Recognition of an actinomycete ferredoxin by a helical minibinder

The site on this ferredoxin from Actinomycetes posed a problem of mixed chemistry. Exposed methionines lay beside loops rich in cysteine and serine, with acidic residues at the margins. A partner had to cover nonpolar surface while accommodating polar groups that would otherwise be satisfied by water.

Target sequence: MKIEVDTGRCCSSGMCAMTAPQVFDQSEDDGTVVLLDPVPAGEDHAAVLEAAEMCPSGAITVVDVPGGVGTAGPRPSADAGEEGR

Starting binder, 94 residues: SPPYKHLKLIKRMLEKNNVDIREFLKYMKDVEFELWDLVQEVENEEELEKVIEFAEEKAKEILKALNVDDPEDFEVLKEHLIFVIYNMRRIKLQ

Backbone model:
């Protein structure tokens, strides 16, 4: 699992840091997300996925998820149609 | 600029009142998604003020549901949600 953050899209709620404190922190300067561990260990994966799901603005992207595609972003191929971007 | 302290104050509130953090996070997810949707439709300051009023009412509802009745704790959660609203508006306007 690999994590990317876009601080420009962060609403500074700090909820990701409360959800996955081993992986995310909140900046003391402006409250934006700080990525502590961009490649978390397996025991943190569920909390990371939950943290990404809490973010309505899409500041957290999870890629390289075992057994599938990341939990955020468009599907690369879709016979079910375009899901949007 | 001064250090951002909202999250630390929220954590202290949760500990002081023995609030289950996972229950709190469920309420926060719901309200922040609602705020995000409302902010996307804001076109003027009057509409922004309505979103802020909605957030204030939600803060009361959340703390009532969590059995938190300290007015200082209400101010902490309220100010946090208002800060989140302004950041959501900043993101929309980018």
């Amino acid at each position: 699992m690999k994590i990317e953050v876009d601080t420009g899209r962060c609403c500074s709620s700090g909820m990701c840091a409360m959800t996955a404190p081993q992986v995310f922190d909140q900046s003391e300067d402006d409250g934006t997300v700080v990525l502590l561990d961009p490649v978390p260990a397996g025991e943190d994966h569920a909390a990371v996925l939950e943290a990404a799901e809490m973010c309505p603005s899409g500041a957290i992207t999870v890629v390289d998820v075992p057994g599938g595609v990341g939990t955020a972003g468009p599907r690369p191929s879709a016979d079910a149609g375009e899901e949007g971007r | 600029s001064p250090p951002y302290k909202h999250l630390k104050l929220i954590k202290r509130m949760l500990e002081k009142n023995n609030v289950d953090i996972r229950e709190f996070l469920k309420y926060m997810k719901d309200v922040e998604f609602e705020l995000w949707d409302l902010v996307q439709e804001v076109e003027n300051e009057e509409e922004l003020e309505k979103v802020i009023e909605f957030a204030e009412e939600k803060a009361k509802e959340i703390l009532k549901a969590l059995n938190v009745d300290d007015p200082e704790d209400f101010e902490v959660l309220k100010e946090h949600l208002i800060f989140v609203i302004y950041n959501m508006r900043r993101i929309k306007l980018q």

All structures and binding outcomes here were computed, and none was checked by experiment. Each round changed several binder residues at once and was compared with the parent sequence, the best design up to that point.

Round 1. With P2→D, L14→W and L25→F, the binder's predicted engagement was severely impaired. Binder L25 had rested against target M15, M18 and M54. Phenylalanine kept these partners and added T19, while W14 settled onto target M18, but binder I21 and F24 lost that methionine. The larger rings may have crowded out their neighbours. Position 2 remained clear of the target.

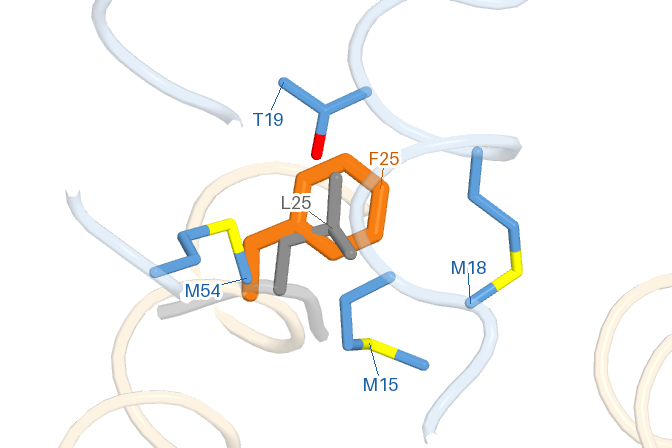
L25→F beside target M15, M18, T19 and M54, with the old side chain gray, the new one orange and target residues blue. The close-ups each come from a single predicted structure, whose polar contacts are dashed; the discussion ignores those that don't recur across predictions.

Round 2. P2→R, I10→W and M28→V made predicted binding weaker. W10 and V28 retained target M18 and M15, respectively, and R2 only brushed target E28 and D29. Some contacts formed elsewhere, but binder F24, L25 and V84 parted from target M18, M54 and S13, in that order. Altered side-chain sizes perhaps shifted the fit around the methionines.

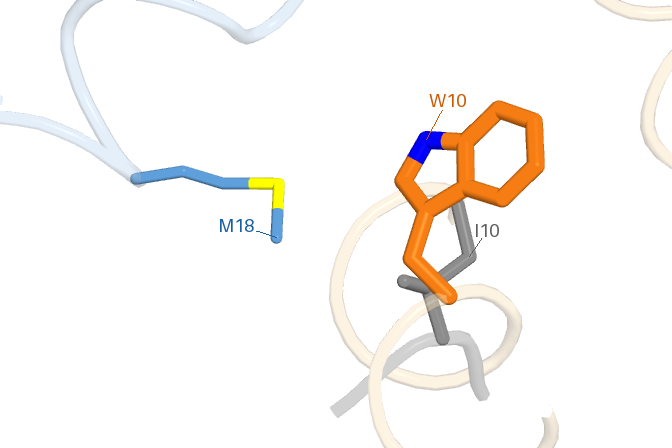
I10→W beside target M18.

Round 3. In this binder, L7→F with V84→W reduced predicted binding. F7 traded target G14 for A17. W84 left target C11, reached M15 and hydrogen-bonded to the S13 backbone. Despite that bond and a new salt bridge from binder K29 to target E53, the bulkier pair seemed to fit less well, since binder L25, F33 and H80 each lost some packing.

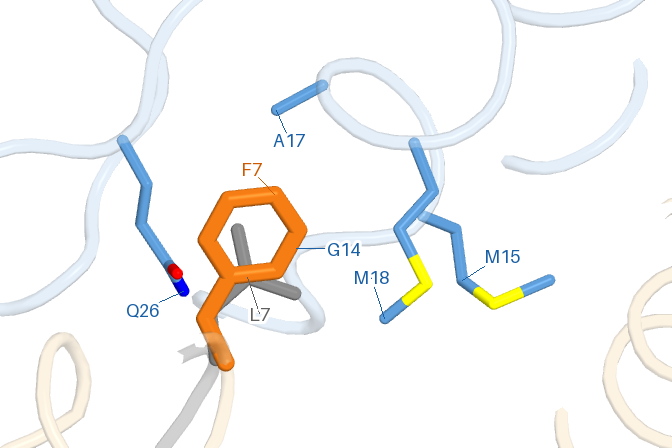
L7→F among target G14, M15, A17, M18 and Q26.

Round 4. Predicted affinity with R22→K, F24→V and M88→I was compromised. Lysine kept the positive charge of binder R22 but not its salt bridge to target E50, possibly for lack of arginine's reach. V24 gave up target M15 and M18, and I88 only grazed target C11. These simultaneous losses could not be weighed separately.

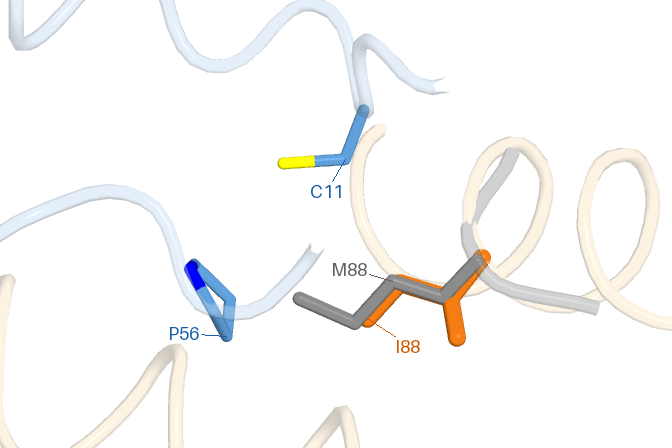
M88→I near target C11 and P56.

Round 5. The predicted outcome for P3→L and F33→Q, relative to the parent sequence, was a loss. L3 gained target D30, but Q33 made only glancing contact with target P56, where phenylalanine had covered M54, C55 and P56. A flexible amide was probably a poor substitute for a flat ring on this nonpolar patch.

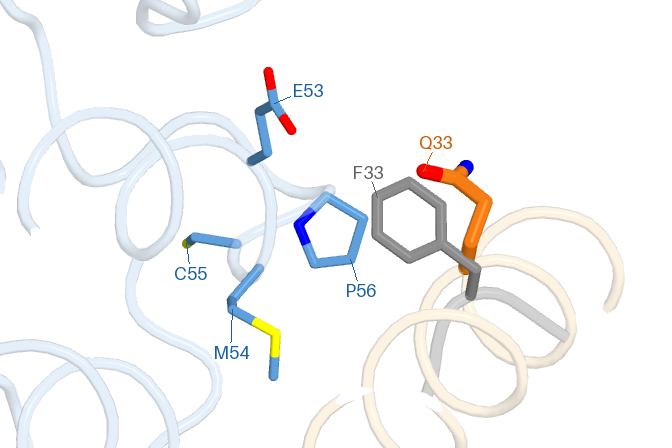
F33→Q beside target E53, M54, C55 and P56.

Round 6. The modelled grip of the Y4→K, W36→N variant loosened. K4 formed salt bridges with target D25 and E28, but surrendered tyrosine's contacts with D30 and G31 and its backbone hydrogen bond to E28. N36 kept target P56 and lost S57. Exposed ion pairs often contribute little, and these may not have repaid the loss of tryptophan's broad surface.

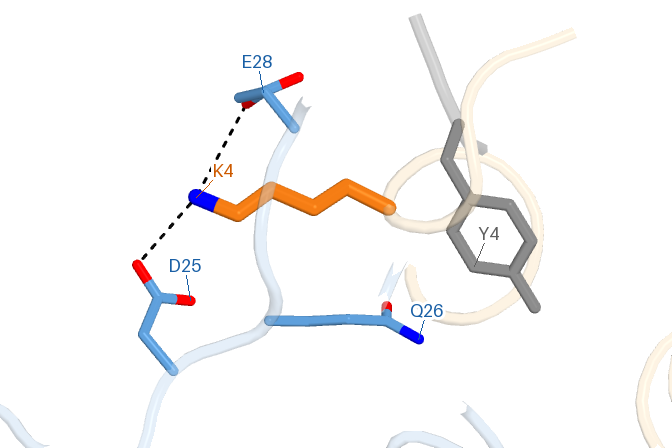
Y4→K near target D25, Q26 and E28, with the old binder laid onto the new pose.

Round 7. Given F24→L, L25→F and Q94→P, predicted engagement was greatly impaired. L24 withdrew from target M15 and M18, while F25 again added T19. P94 lost the hydrogen bond to the target G8 backbone, as did binder R90, and binder E32 lost its bond to target S13. The resemblance to round 1 cast suspicion on F25, although it was never tested alone.

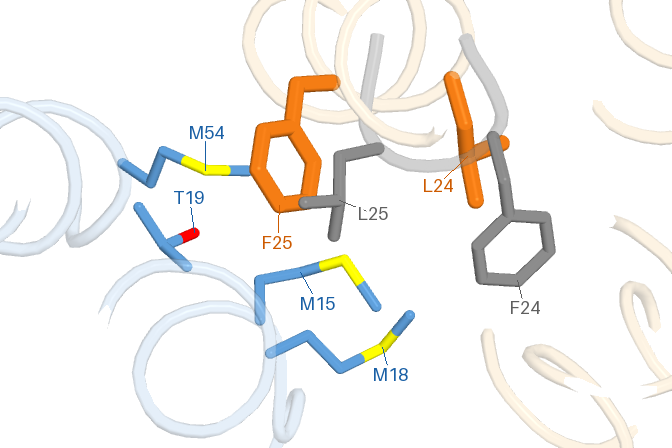
L25→F and F24→L near target M15, M18, T19 and M54.

Round 8. I21→V, R22→Q and E79→D made computed binding weaker. The shorter V21 scarcely reached target M18, and neutral Q22 could not sustain the salt bridge to target E50. Position 79 had no lasting target contact in either form. As in round 4, removing the arginine and thinning the methionine cover were both plausible causes.

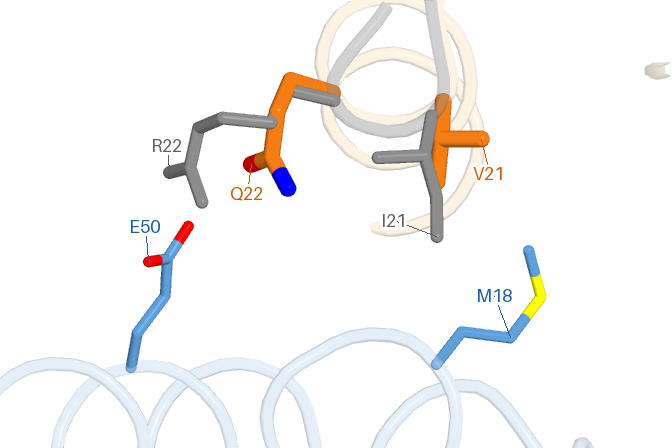
I21→V and R22→Q near target M18 and E50.

Round 9. Together, Y4→K, L7→A and R22→G reduced expected binding. This time K4 formed no salt bridges and merely skimmed the target around Q26 to G31. A7 kept target G14 and made a backbone hydrogen bond to Q26, but lost M18. Glycine removed the pairing with target E50 and may also have destabilized the binder's second helix.

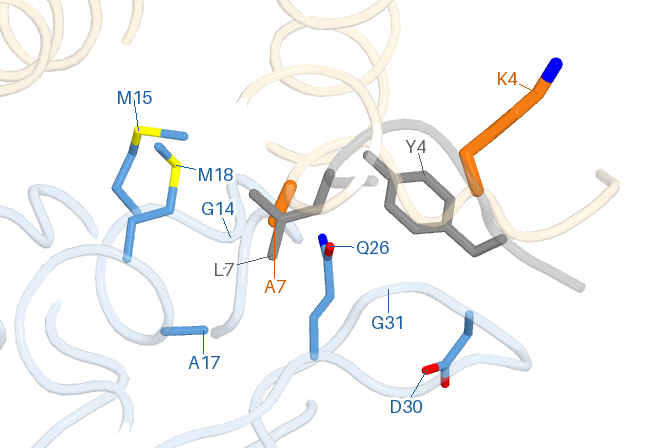
Y4→K and L7→A near target G14, M15, A17, M18, Q26, D30 and G31.

Round 10. Predicted affinity with L25→M, K29→R and F33→P was badly compromised. M25 retained only target M18, losing M15 and M54, and P33 left the M54 to P56 patch altogether. R29 added a salt bridge to target E50, apparently too little compensation. Proline, lacking a backbone NH, may also have distorted the helix carrying all these side chains.

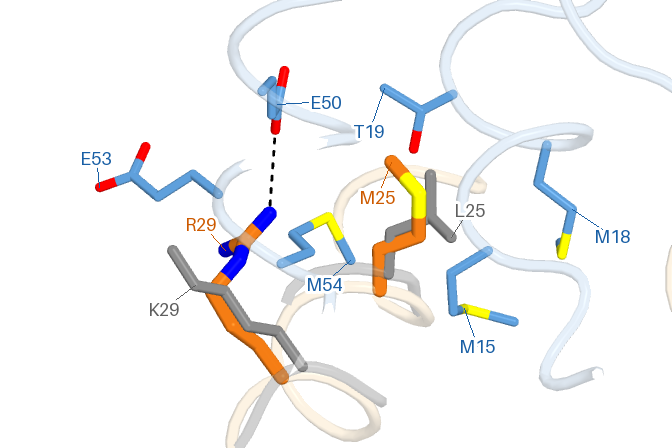
L25→M and K29→R near target M15, M18, T19, E50, E53 and M54.

Round 11. For Y4→T and E32→L, the predicted outcome against the parent sequence was a gain. Binder E32 had hydrogen-bonded to target S13; leucine instead nestled among S13, M15 and P56, plausibly sparing the cost of burying a charge beside nonpolar groups. The compact T4 lay against target Q26 and E28, and binder K29 gained a salt bridge to target E53. Neither change could be credited alone, and both passed into the new parent sequence.

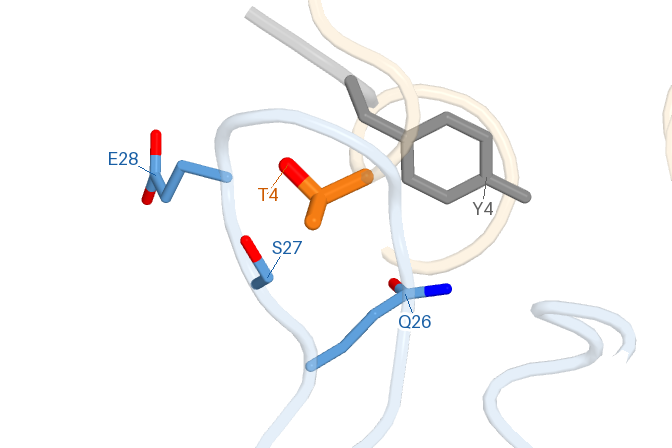
Y4→T near target Q26, S27 and E28, with the old binder laid onto the new pose.

Round 12. The predicted grip of the F33→Y, M88→V variant neither tightened nor loosened appreciably. Y33 kept target P56 and lost packing that included M54 and C55, but hydrogen-bonded to the E53 backbone, perhaps an even exchange. V88 scarcely met target C11, suggesting that close contact there was dispensable. The parent sequence was retained.

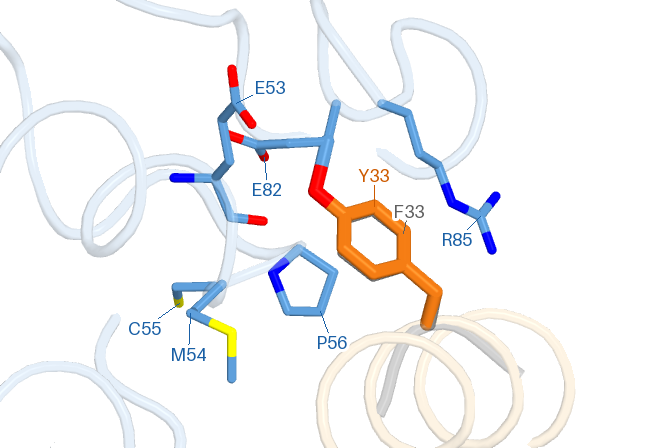
F33→Y with target E53, M54, C55, P56, E82 and R85, the old binder being laid onto the new pose.

Round 13. With L25→K, M28→L and L32→I, expected engagement was sharply impaired. K25 gained a hydrogen bond to target T19 and a salt bridge to E50, yet both it and I32 lost target M15, which L28 still touched. Binder K29 also lost its bridge to target E53. The new polar bonds probably could not offset uncovering M15 and placing a charge among methionines.

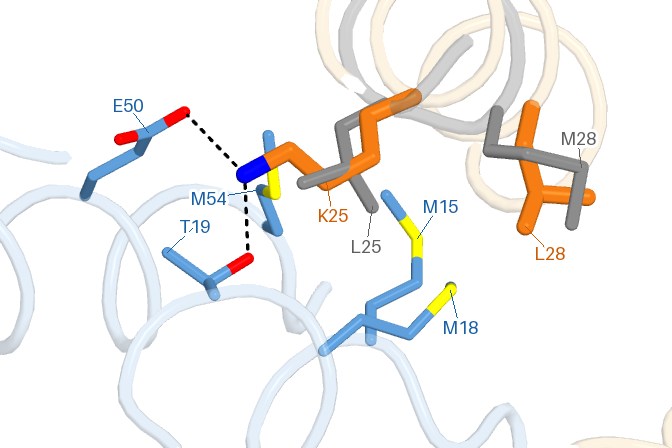
L25→K and M28→L near target M15, M18, T19, E50 and M54.

Round 14. K8→Q, V84→F and M88→K made predicted binding much weaker. Position 8 stayed off the target, F84 kept valine's partners, target C11 and S13, and K88 left C11. Binder L32 lost target P56, and binder F24 lost target M18. Since round 12 had tolerated little contact at position 88, crowding by F84 or the charge of K88 seemed likelier explanations.

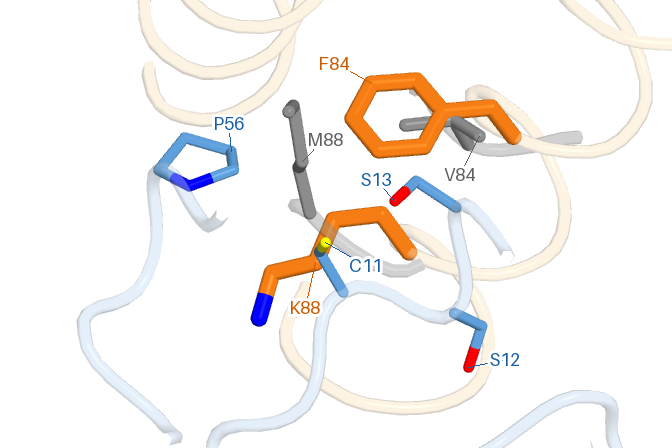
V84→F and M88→K near target C11, S12, S13 and P56.

Round 15. In this binder, F24→L, W36→T and H80→L greatly reduced computed binding. L80 still touched target S13, but its hydrocarbon side chain could not replace histidine's hydrogen bond to that backbone. T36 lost target S57, L24 hardly reached target M18, and binder L25 lost M18 too. The damage was probably spread across several parts of the interface.

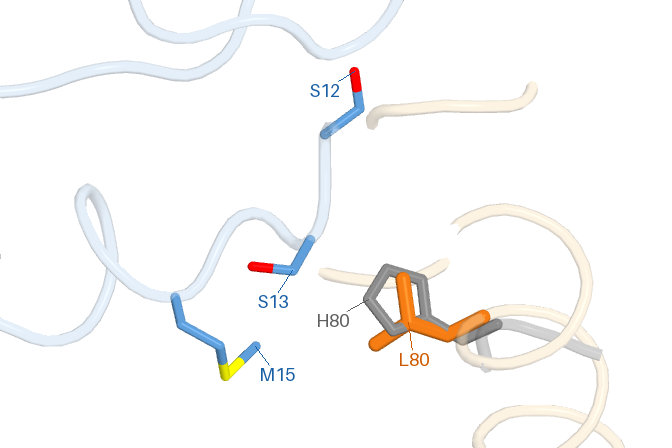
H80→L beside target S12, S13 and M15.

Round 16. Predicted affinity with L32→F and Q94→N was compromised. F32 kept target S13 and M15 but lost P56, while N94 gave up what had become only a faint contact with target G8. Taken with isoleucine's loss of M15 in round 13, this suggested that leucine's shape, beyond its hydrophobicity, let it span the space between M15 and P56.

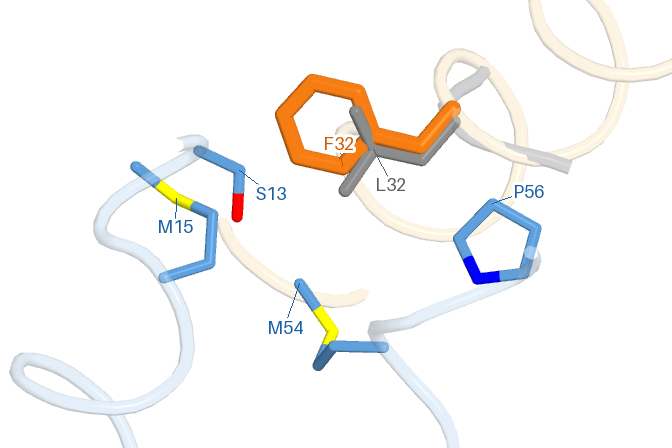
L32→F among target S13, M15, M54 and P56.

Round 17. The predicted outcome for L7→T, V42→A and I91→V, relative to the parent sequence, was a gain. T7 gave up target G14 but hydrogen-bonded to Q26 while keeping M18, a combination that neither phenylalanine nor alanine had achieved. V91 retained target R9 and C11 without C10, and binder W36 reached C11 as V84 left it. A42 lay away from the target. Threonine's dual character may have helped, though its effect was not isolated; all the changes were carried forward.

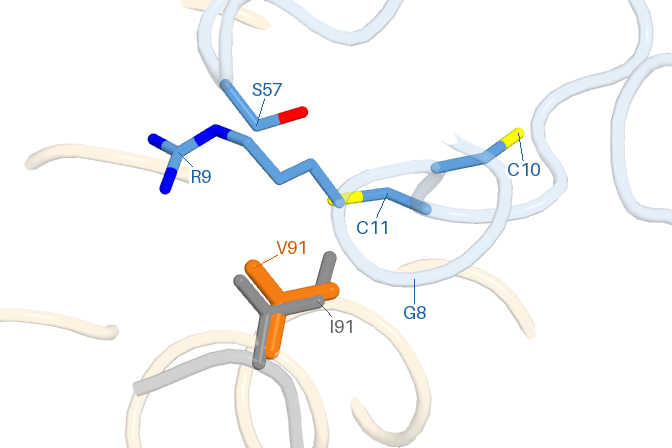
I91→V near target G8, R9, C10, C11 and S57.

Round 18. The modelled grip of the F33→H, H80→Y variant stayed about the same. Like tyrosine before it, H33 kept target P56 and exchanged M54 and C55 for a hydrogen bond to the E53 backbone. Y80 preserved the bond to the target S13 backbone and added M15. Both positions therefore seemed to accept polar aromatic rings. The parent sequence was retained.

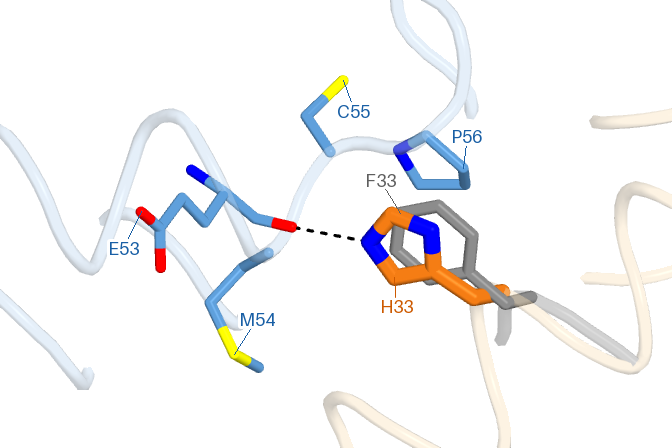
F33→H beside target E53, M54, C55 and P56.

The best design overall came from round 17. It carried Y4→T, L7→T, E32→L, V42→A and I91→V, and its confidently modelled interface was predicted to bind better than the starting one.

Final binder: SPPTKHTKLIKRMLEKNNVDIREFLKYMKDVLFELWDLVQEAENEEELEKVIEFAEEKAKEILKALNVDDPEDFEVLKEHLIFVIYNMRRVKLQ

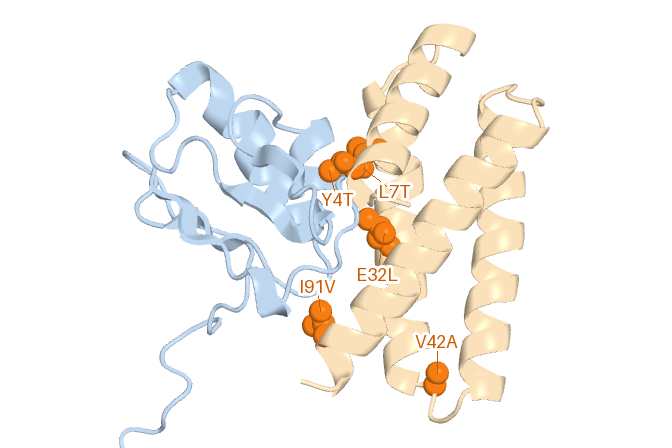
The final complex, with the target pale blue, the binder pale orange and side chains that differ from the start shown as orange spheres.

Because changes always came in groups, the preferences at single positions remained inferences. The predictions favored a nonpolar centre of closely fitted side chains, with binder L25 against target M15, M18 and M54, and binder L32 spanning target S13, M15 and P56. Beside these, they favored an aromatic ring at position 33 (phenylalanine, tyrosine or histidine) and tryptophan at 36, both over target P56. Compact residues suited the flanks: threonines at 4 and 7 near target Q26, and valines at 84 and 91 along the target's R9 to S13 stretch.

The favored polar contacts were a hydrogen-bonding ring at binder position 80 for the target S13 backbone, R22 for target E50 and K29 for target E53, while binder R90 bonded to the backbone of target G8 and C10 in the final model. The predictions argued against replacing L25, putting large rings at 7, 32 or 84, shrinking F24 or W36, introducing proline at 33, and adding lysine at 4 or 88. Extra salt bridges did not rescue predicted binding where the nonpolar fit had been disturbed.